# Side-chain changes in a minibinder against a Streptomyces NTF2 family protein

The target is a nuclear transport factor 2 (NTF2) family protein from Streptomyces, possibly a single domain of it.

Target sequence: MSPSRHTPAQDRLADLADLADRLELAELTARLGHWLDDKAFDDTASLFTPGVVGEFPGGAVEGAAALAAHARGSHAADVTTHHATAGVAVTLDGDEATVRATQTVTFNKPGPSGEPDFTVGERYDLRALRTPGGWRFTRIHVHPVWRS

The site spans several strands (including Phe107, Phe118, Val120 and Pro144 to Ser148), a loop from Pro57 to Gly59, and a helical stretch around Gly73. All structures and binding effects described here were computed, not measured.

The starting design, a helical minibinder of 94 residues, served as the first lead.

Starting sequence: MLTREQIKRRVEILPPEAVREDLRFFKEYIVDTLEEVLDAEDPDELAEAFIEEYGLSEEEEEAVREAVRMANMLSQMFLLDEEEKKLLIEILKE

A model of the two together, with the target as the first chain:
Amino acid sequence: MSPSRHTPAQDRLADLADLADRLELAELTARLGHWLDDKAFDDTASLFTPGVVGEFPGGAVEGAAALAAHARGSHAADVTTHHATAGVAVTLDGDEATVRATQTVTFNKPGPSGEPDFTVGERYDLRALRTPGGWRFTRIHVHPVWRS
Amino acid sequence: MLTREQIKRRVEILPPEAVREDLRFFKEYIVDTLEEVLDAEDPDELAEAFIEEYGLSEEEEEAVREAVRMANMLSQMFLLDEEEKKLLIEILKE
């Protein structure tokens, strides 16, 4: 007897679950940019597993608290940032996923002279895990690509 | 090429003020180490080597780690070339 095979209805449900996962991961990736711009560093559980690791210019961090502290140290309260997320590509593997995305981020801290913004273009290599509460990032690797 | 003013601006707004004090502490120990720090592929490993060499207190160890991370981040995040790294070093020594 062959291994069980899905009915047509089961195949449609699997396709819809796959699409839903891809949409959720794309939204999670966009929410990472909003998290940085909103400086929502007291909330890590909505985006990250407790054991998330980050790899950034300047070094690596382990754990959601350390990741939030790192973000707080490079996104000061008096500096306005704009993270434009694009180019999101998702690869699913069961309860794990990888996500690649680009972010263009502009930093602005108005001074007496109206100092100009600067911009950094970055590539994000992300890993995620399906949890009971939804997808969460387990790894964030940031690669600087260009600056202005 | 970024100008000196542009690099100085990034030093002023990216790191917290407390971290700039840590950078001053770090440079008082090893001035020529800044070049190695800016180029480091693994800045954490480099910071641990400095800490071991100087036998620092727990509070001093953390200041060195923060300084090394931030100096490396300023160089790597902005993709500084060799001339721009020289300007960064001059600014950090002030």

## 1. Arg10Val

Arg10, in the binder's first helix, lay against target Phe118 and hydrogen-bonded to the backbone of Ser148. The mutant was a poorer predicted binder than the current lead. Valine still touched Phe118, but its short, nonpolar side chain could not make the hydrogen bond, a likely cost. Binder Gln76 and Met77 also lost contacts.

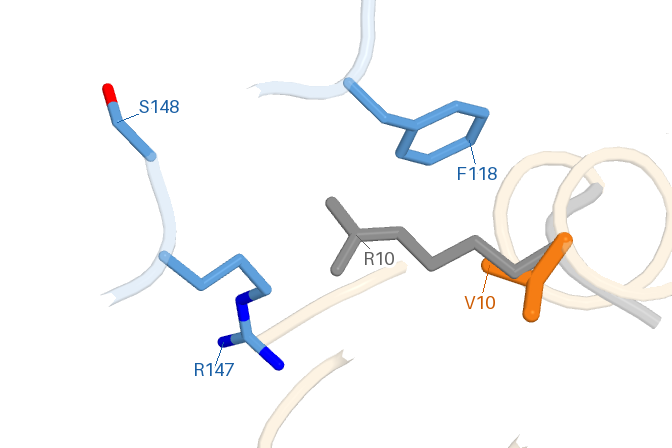
Arg10Val with target Phe118, Arg147 and Ser148, showing the old side chain in gray, the new in orange and target residues in blue. Each close-up shows one of several predicted models, with close polar atoms joined by dashes; the text goes by what most predictions agree on, which may be fewer bonds.

## 2. Asn72Tyr

From binder helix 5, Asn72 rested on target Gly58 and hydrogen-bonded to its backbone. Tyrosine was predicted to be very harmful. The complex could no longer be modelled reliably. A small amide can nestle against a glycine backbone, where a bulky ring probably had no room.

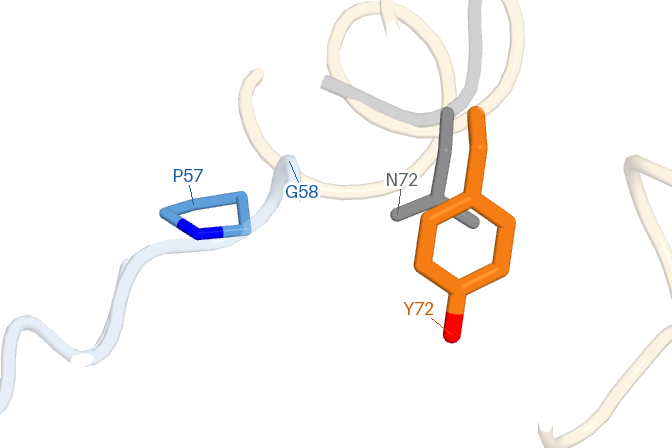
Asn72Tyr beside target Pro57 and Gly58.

## 3. Leu79Trp

Binder loop residue Leu79 covered target Pro144, Val145 and Trp146, while its backbone hydrogen-bonded to Arg147. This mutant was a much poorer predicted binder. No dependable binding arrangement emerged, perhaps because the indole was too large to sit along that strand.

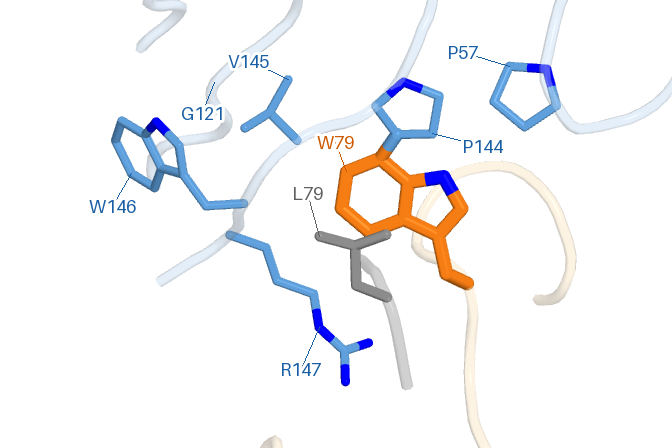
Leu79Trp with target Pro57, Gly121 and Pro144 to Arg147.

## 4. Leu2Val

Leu2, at the binder's N-terminus, leaned on target Arg147. Shortening it was predicted to do considerable harm. The binder's placement became uncertain. Valine may not have reached the arginine, though that hardly explains so large an effect.

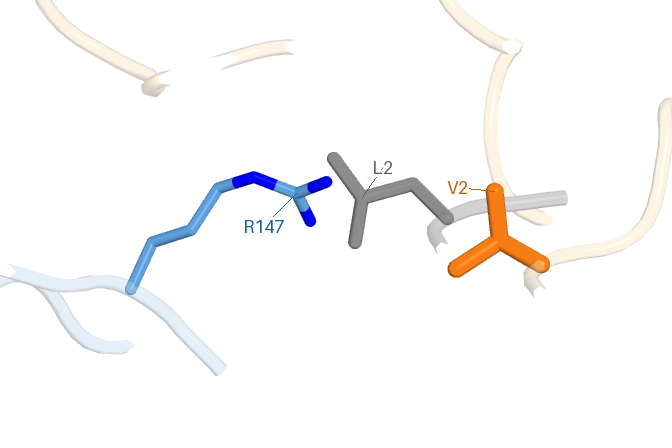
Leu2Val next to target Arg147.

## 5. Glu84Gln

Glu84, in binder helix 6, formed a salt bridge with target Arg147. The change gave a far poorer predicted binder. Glutamine only grazed Arg147, and binder Asp44 lost its hydrogen bond to target Ala60. Since the two side chains are similar in size, the missing negative charge was the likely cause.

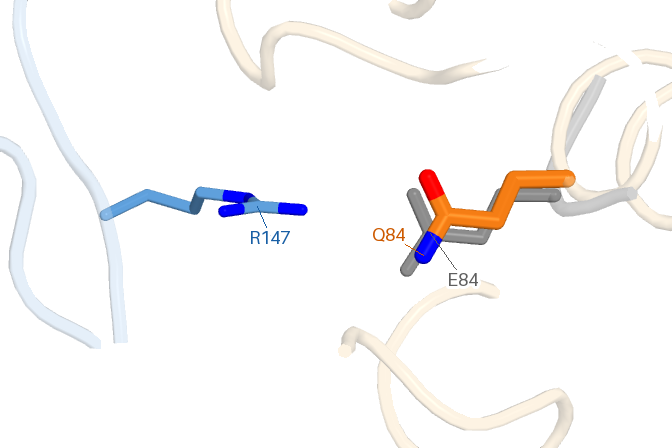
Glu84Gln facing target Arg147.

## 6. Pro16Asn

Pro16, in the loop after binder helix 1, sat against target Gly73. Asparagine was predicted to be very helpful, and the mutant became the current lead.

Asn16 hydrogen-bonded to the backbone of target Arg72, made a backbone-to-backbone hydrogen bond with Gly73, and touched Gly73 and Ala76. Binder Arg9, Ile13 and Val19 gained contacts with target Asp117, Phe107 and Gly73, respectively. Proline has neither a backbone NH nor a polar side chain, so asparagine probably satisfied exposed groups at the end of the target helix that proline could not.

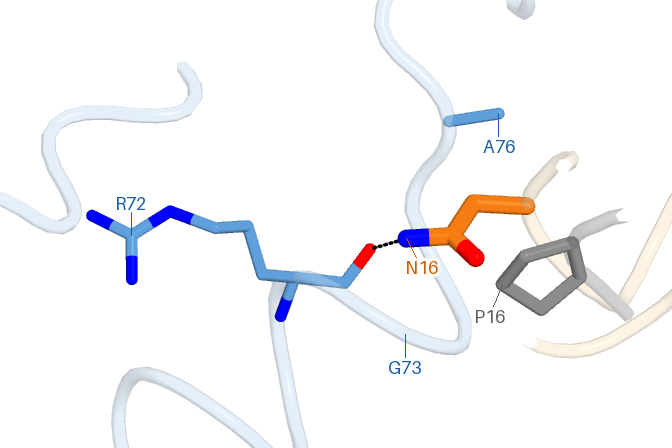
Pro16Asn with target Arg72, Gly73 and Ala76.

## 7. Leu79Tyr

In the current lead, binder Leu79 still lay across target Pro144 to Trp146. Tyrosine was predicted to be harmful. It kept those contacts and even added a hydrogen bond to the Pro144 backbone. As with tryptophan, the ring's bulk may have been the problem, outweighing the new bond.

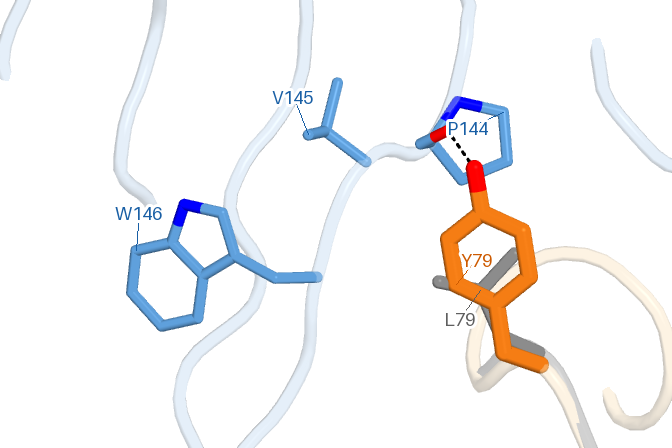
Leu79Tyr against target Pro144, Val145 and Trp146.

## 8. Phe78His/Glu84Asp

Binder loop residue Phe78 rested on target Phe118 and Val120, with a backbone hydrogen bond to Arg147, the salt-bridge partner of binder Glu84. Together the changes made a much poorer predicted binder. The model gave no trustworthy complex. Histidine may have been too polar for the hydrophobic patch, or aspartate too short for the bridge, but their effects could not be separated.

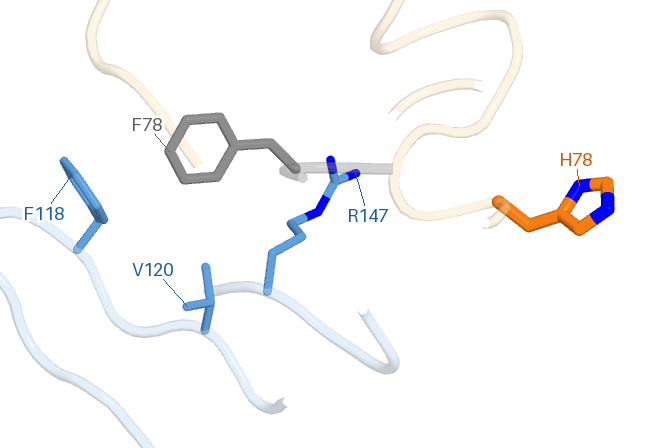
Phe78His, with the mutant overlaid on the earlier design's pose, near target Phe118, Val120 and Arg147.

## 9. Met73Trp

Met73, in binder helix 5, touched target Pro57. The prediction for tryptophan was strongly harmful. It reached target His70 and Ser74 as well as Pro57, but binder Ile13 and Met77 both left target Phe107, and Met77 also left Val120. The rigid ring probably propped the surfaces apart.

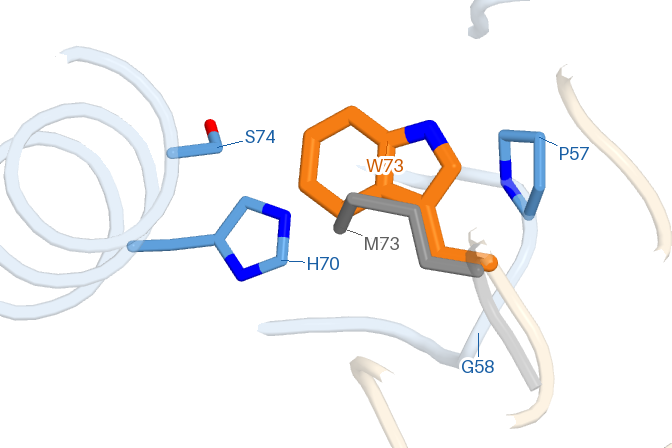
Met73Trp among target Pro57, Gly58, His70 and Ser74.

## 10. Asp44Asn/Met77Leu

Asp44, in binder helix 4, hydrogen-bonded to the backbone of target Ala60, while Met77 in helix 5 contacted Pro57, Phe107 and Val120. This mutant was a better predicted binder and took over as the current lead, retaining Asn16.

Asn44 kept the hydrogen bond, and Leu77 stayed on Pro57 and Val120 but not Phe107. These contacts did not explain the gain. A neutral amide may cost less to bury, and leucine has less flexibility to lose than methionine, but neither change was tested alone.

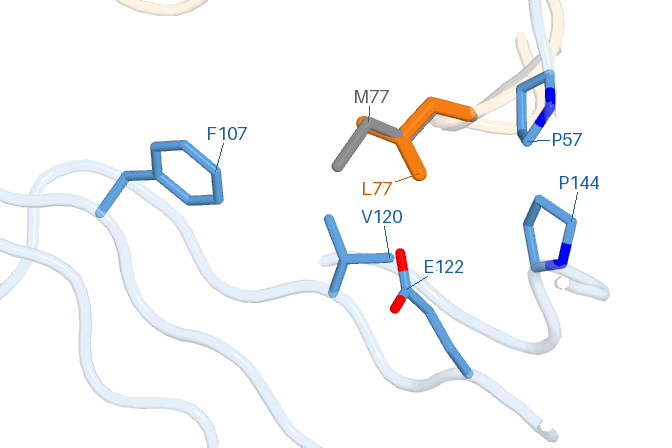
Met77Leu with target Pro57, Phe107, Val120, Glu122 and Pro144.

## 11. Leu79Ile

Binder Leu79, lying on target Pro144 to Trp146, was replaced by its isomer. The change was predicted to be harmless, with no clear gain, and was not kept. Isoleucine covered the same residues. Set beside the aromatic mutants, this suggested a preference for a medium-sized aliphatic side chain.

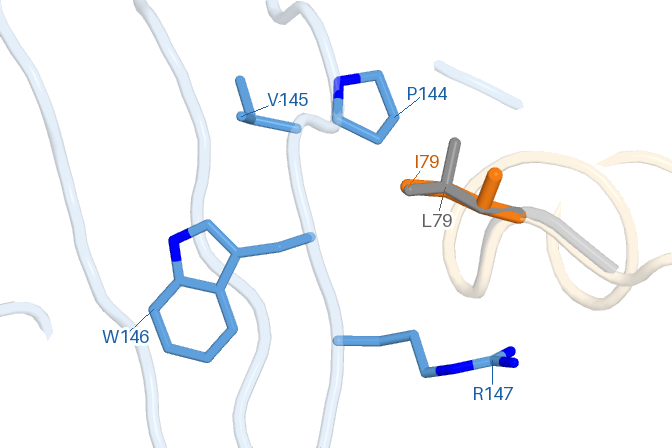
Leu79Ile along target Pro144 to Arg147.

## 12. Pro15Phe

Pro15, in the binder loop just before Asn16, only brushed target Gly73. Phenylalanine made for a far poorer predicted binder. It was just as marginal at Gly73, and neighboring Leu14 lost contact with target Ser74. The proline may have mattered by holding the loop in shape.

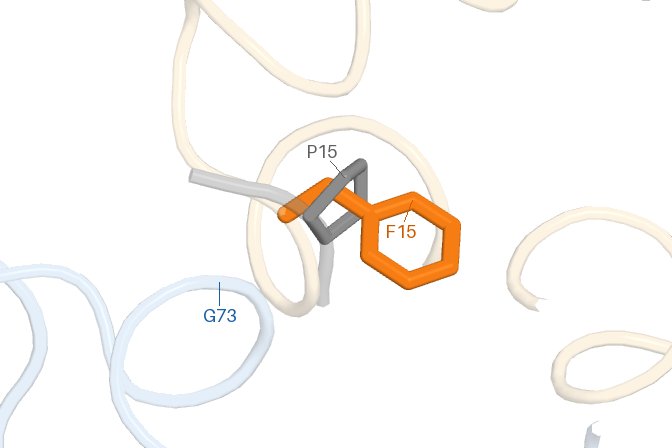
Pro15Phe near target Gly73.

## 13. Ala49Arg

Ala49, in binder helix 4, had no lasting contact with the target. Arginine was predicted to be harmless but no improvement, so the current lead stood. The longer, charged side chain found no steady target partner either.

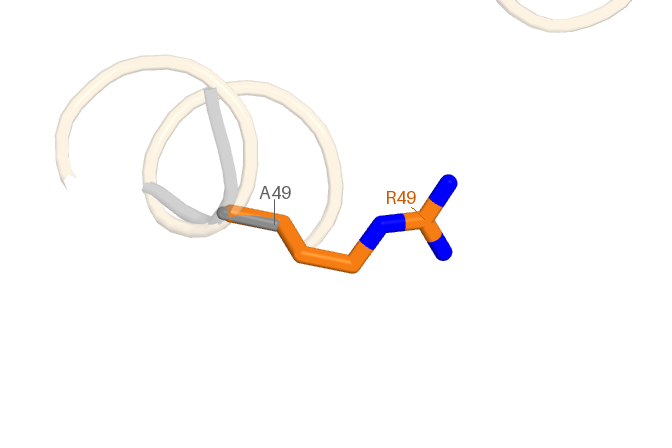
Ala49Arg, with no target residue near enough to draw.

## 14. Pro15Phe/Val19Thr

Binder Pro15 skimmed target Gly73, and Val19 in helix 2 sat against it. The pair was predicted to be very harmful. Both new side chains made only glancing contact with Gly73, and binder Asn16 no longer lay snugly on it. Pro15Phe alone had already incurred a large penalty, so threonine's share was unclear.

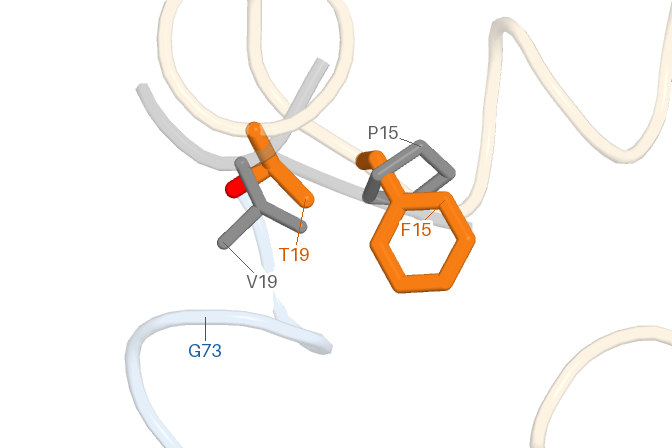
Val19Thr and Pro15Phe around target Gly73.

## 15. Asp32Glu

Asp32 occupied a binder loop and did not consistently touch the target. The mutant was neither a better nor a poorer predicted binder, and was set aside. Glutamate kept the charge and also stayed clear of the interface, which probably accounted for the result.

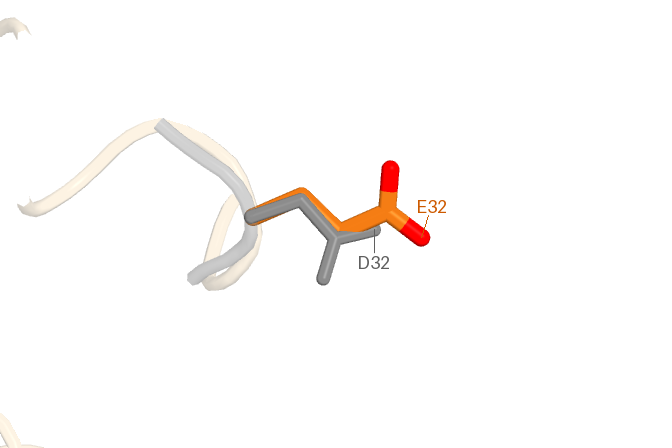
Asp32Glu, with no target residue in drawing range.

## 16. Arg4Lys/Gln6Glu

Neither Arg4 nor Gln6, both in binder helix 1, made a stable target contact. Predicted binding was essentially unchanged, and the changes were not carried forward. Lys4 and Glu6 also stayed off the target, presumably leaving the interface undisturbed.

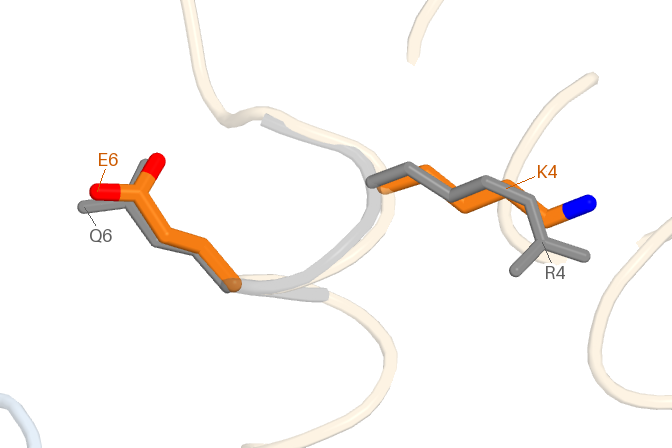
Arg4Lys and Gln6Glu, with no target residue close enough to show.

## The final design

The best design was mutant 10, carrying Pro16Asn/Asp44Asn/Met77Leu. It was a far better predicted binder than the start, and its interface was modelled with confidence.

Final sequence: MLTREQIKRRVEILPNEAVREDLRFFKEYIVDTLEEVLDAEDPNELAEAFIEEYGLSEEEEEAVREAVRMANMLSQLFLLDEEEKKLLIEILKE

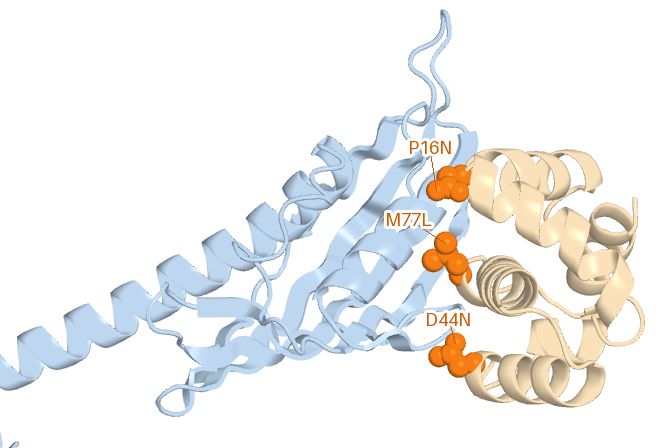
The whole final complex, with the target in pale blue, the binder in pale orange and the side chains that differ from the start as orange spheres.

## What this target wants from a binder

The predictions favored polar side chains that meet the target's exposed backbone: binder Asn16 at Arg72 and Gly73, Asn72 at Gly58, Asn44 at Ala60, and Arg10 at Ser148. They also favored glutamate at binder position 84, opposite target Arg147, with Leu2 alongside. Binder Arg9 formed a further salt bridge with target Asp117, though it was never varied.

Between these anchors, the models favored hydrophobic side chains of fitting size: binder Met73 and Leu77 on target Pro57, Phe78 on Phe118 and Val120, and leucine or isoleucine at 79 on Pro144 to Trp146. Binder Ile13 and Leu14, also untested, covered target Phe107. The support for Asn44, Leu77 and Phe78 came only from paired changes.

The predictions argued against aromatic rings at binder positions 15, 72, 73 and 79, even where they added contacts, and against valine at 2 or 10, neutralizing Glu84, or proline at 16. The changes tried away from the interface, at 4, 6, 32 and 49, offered no predicted benefit.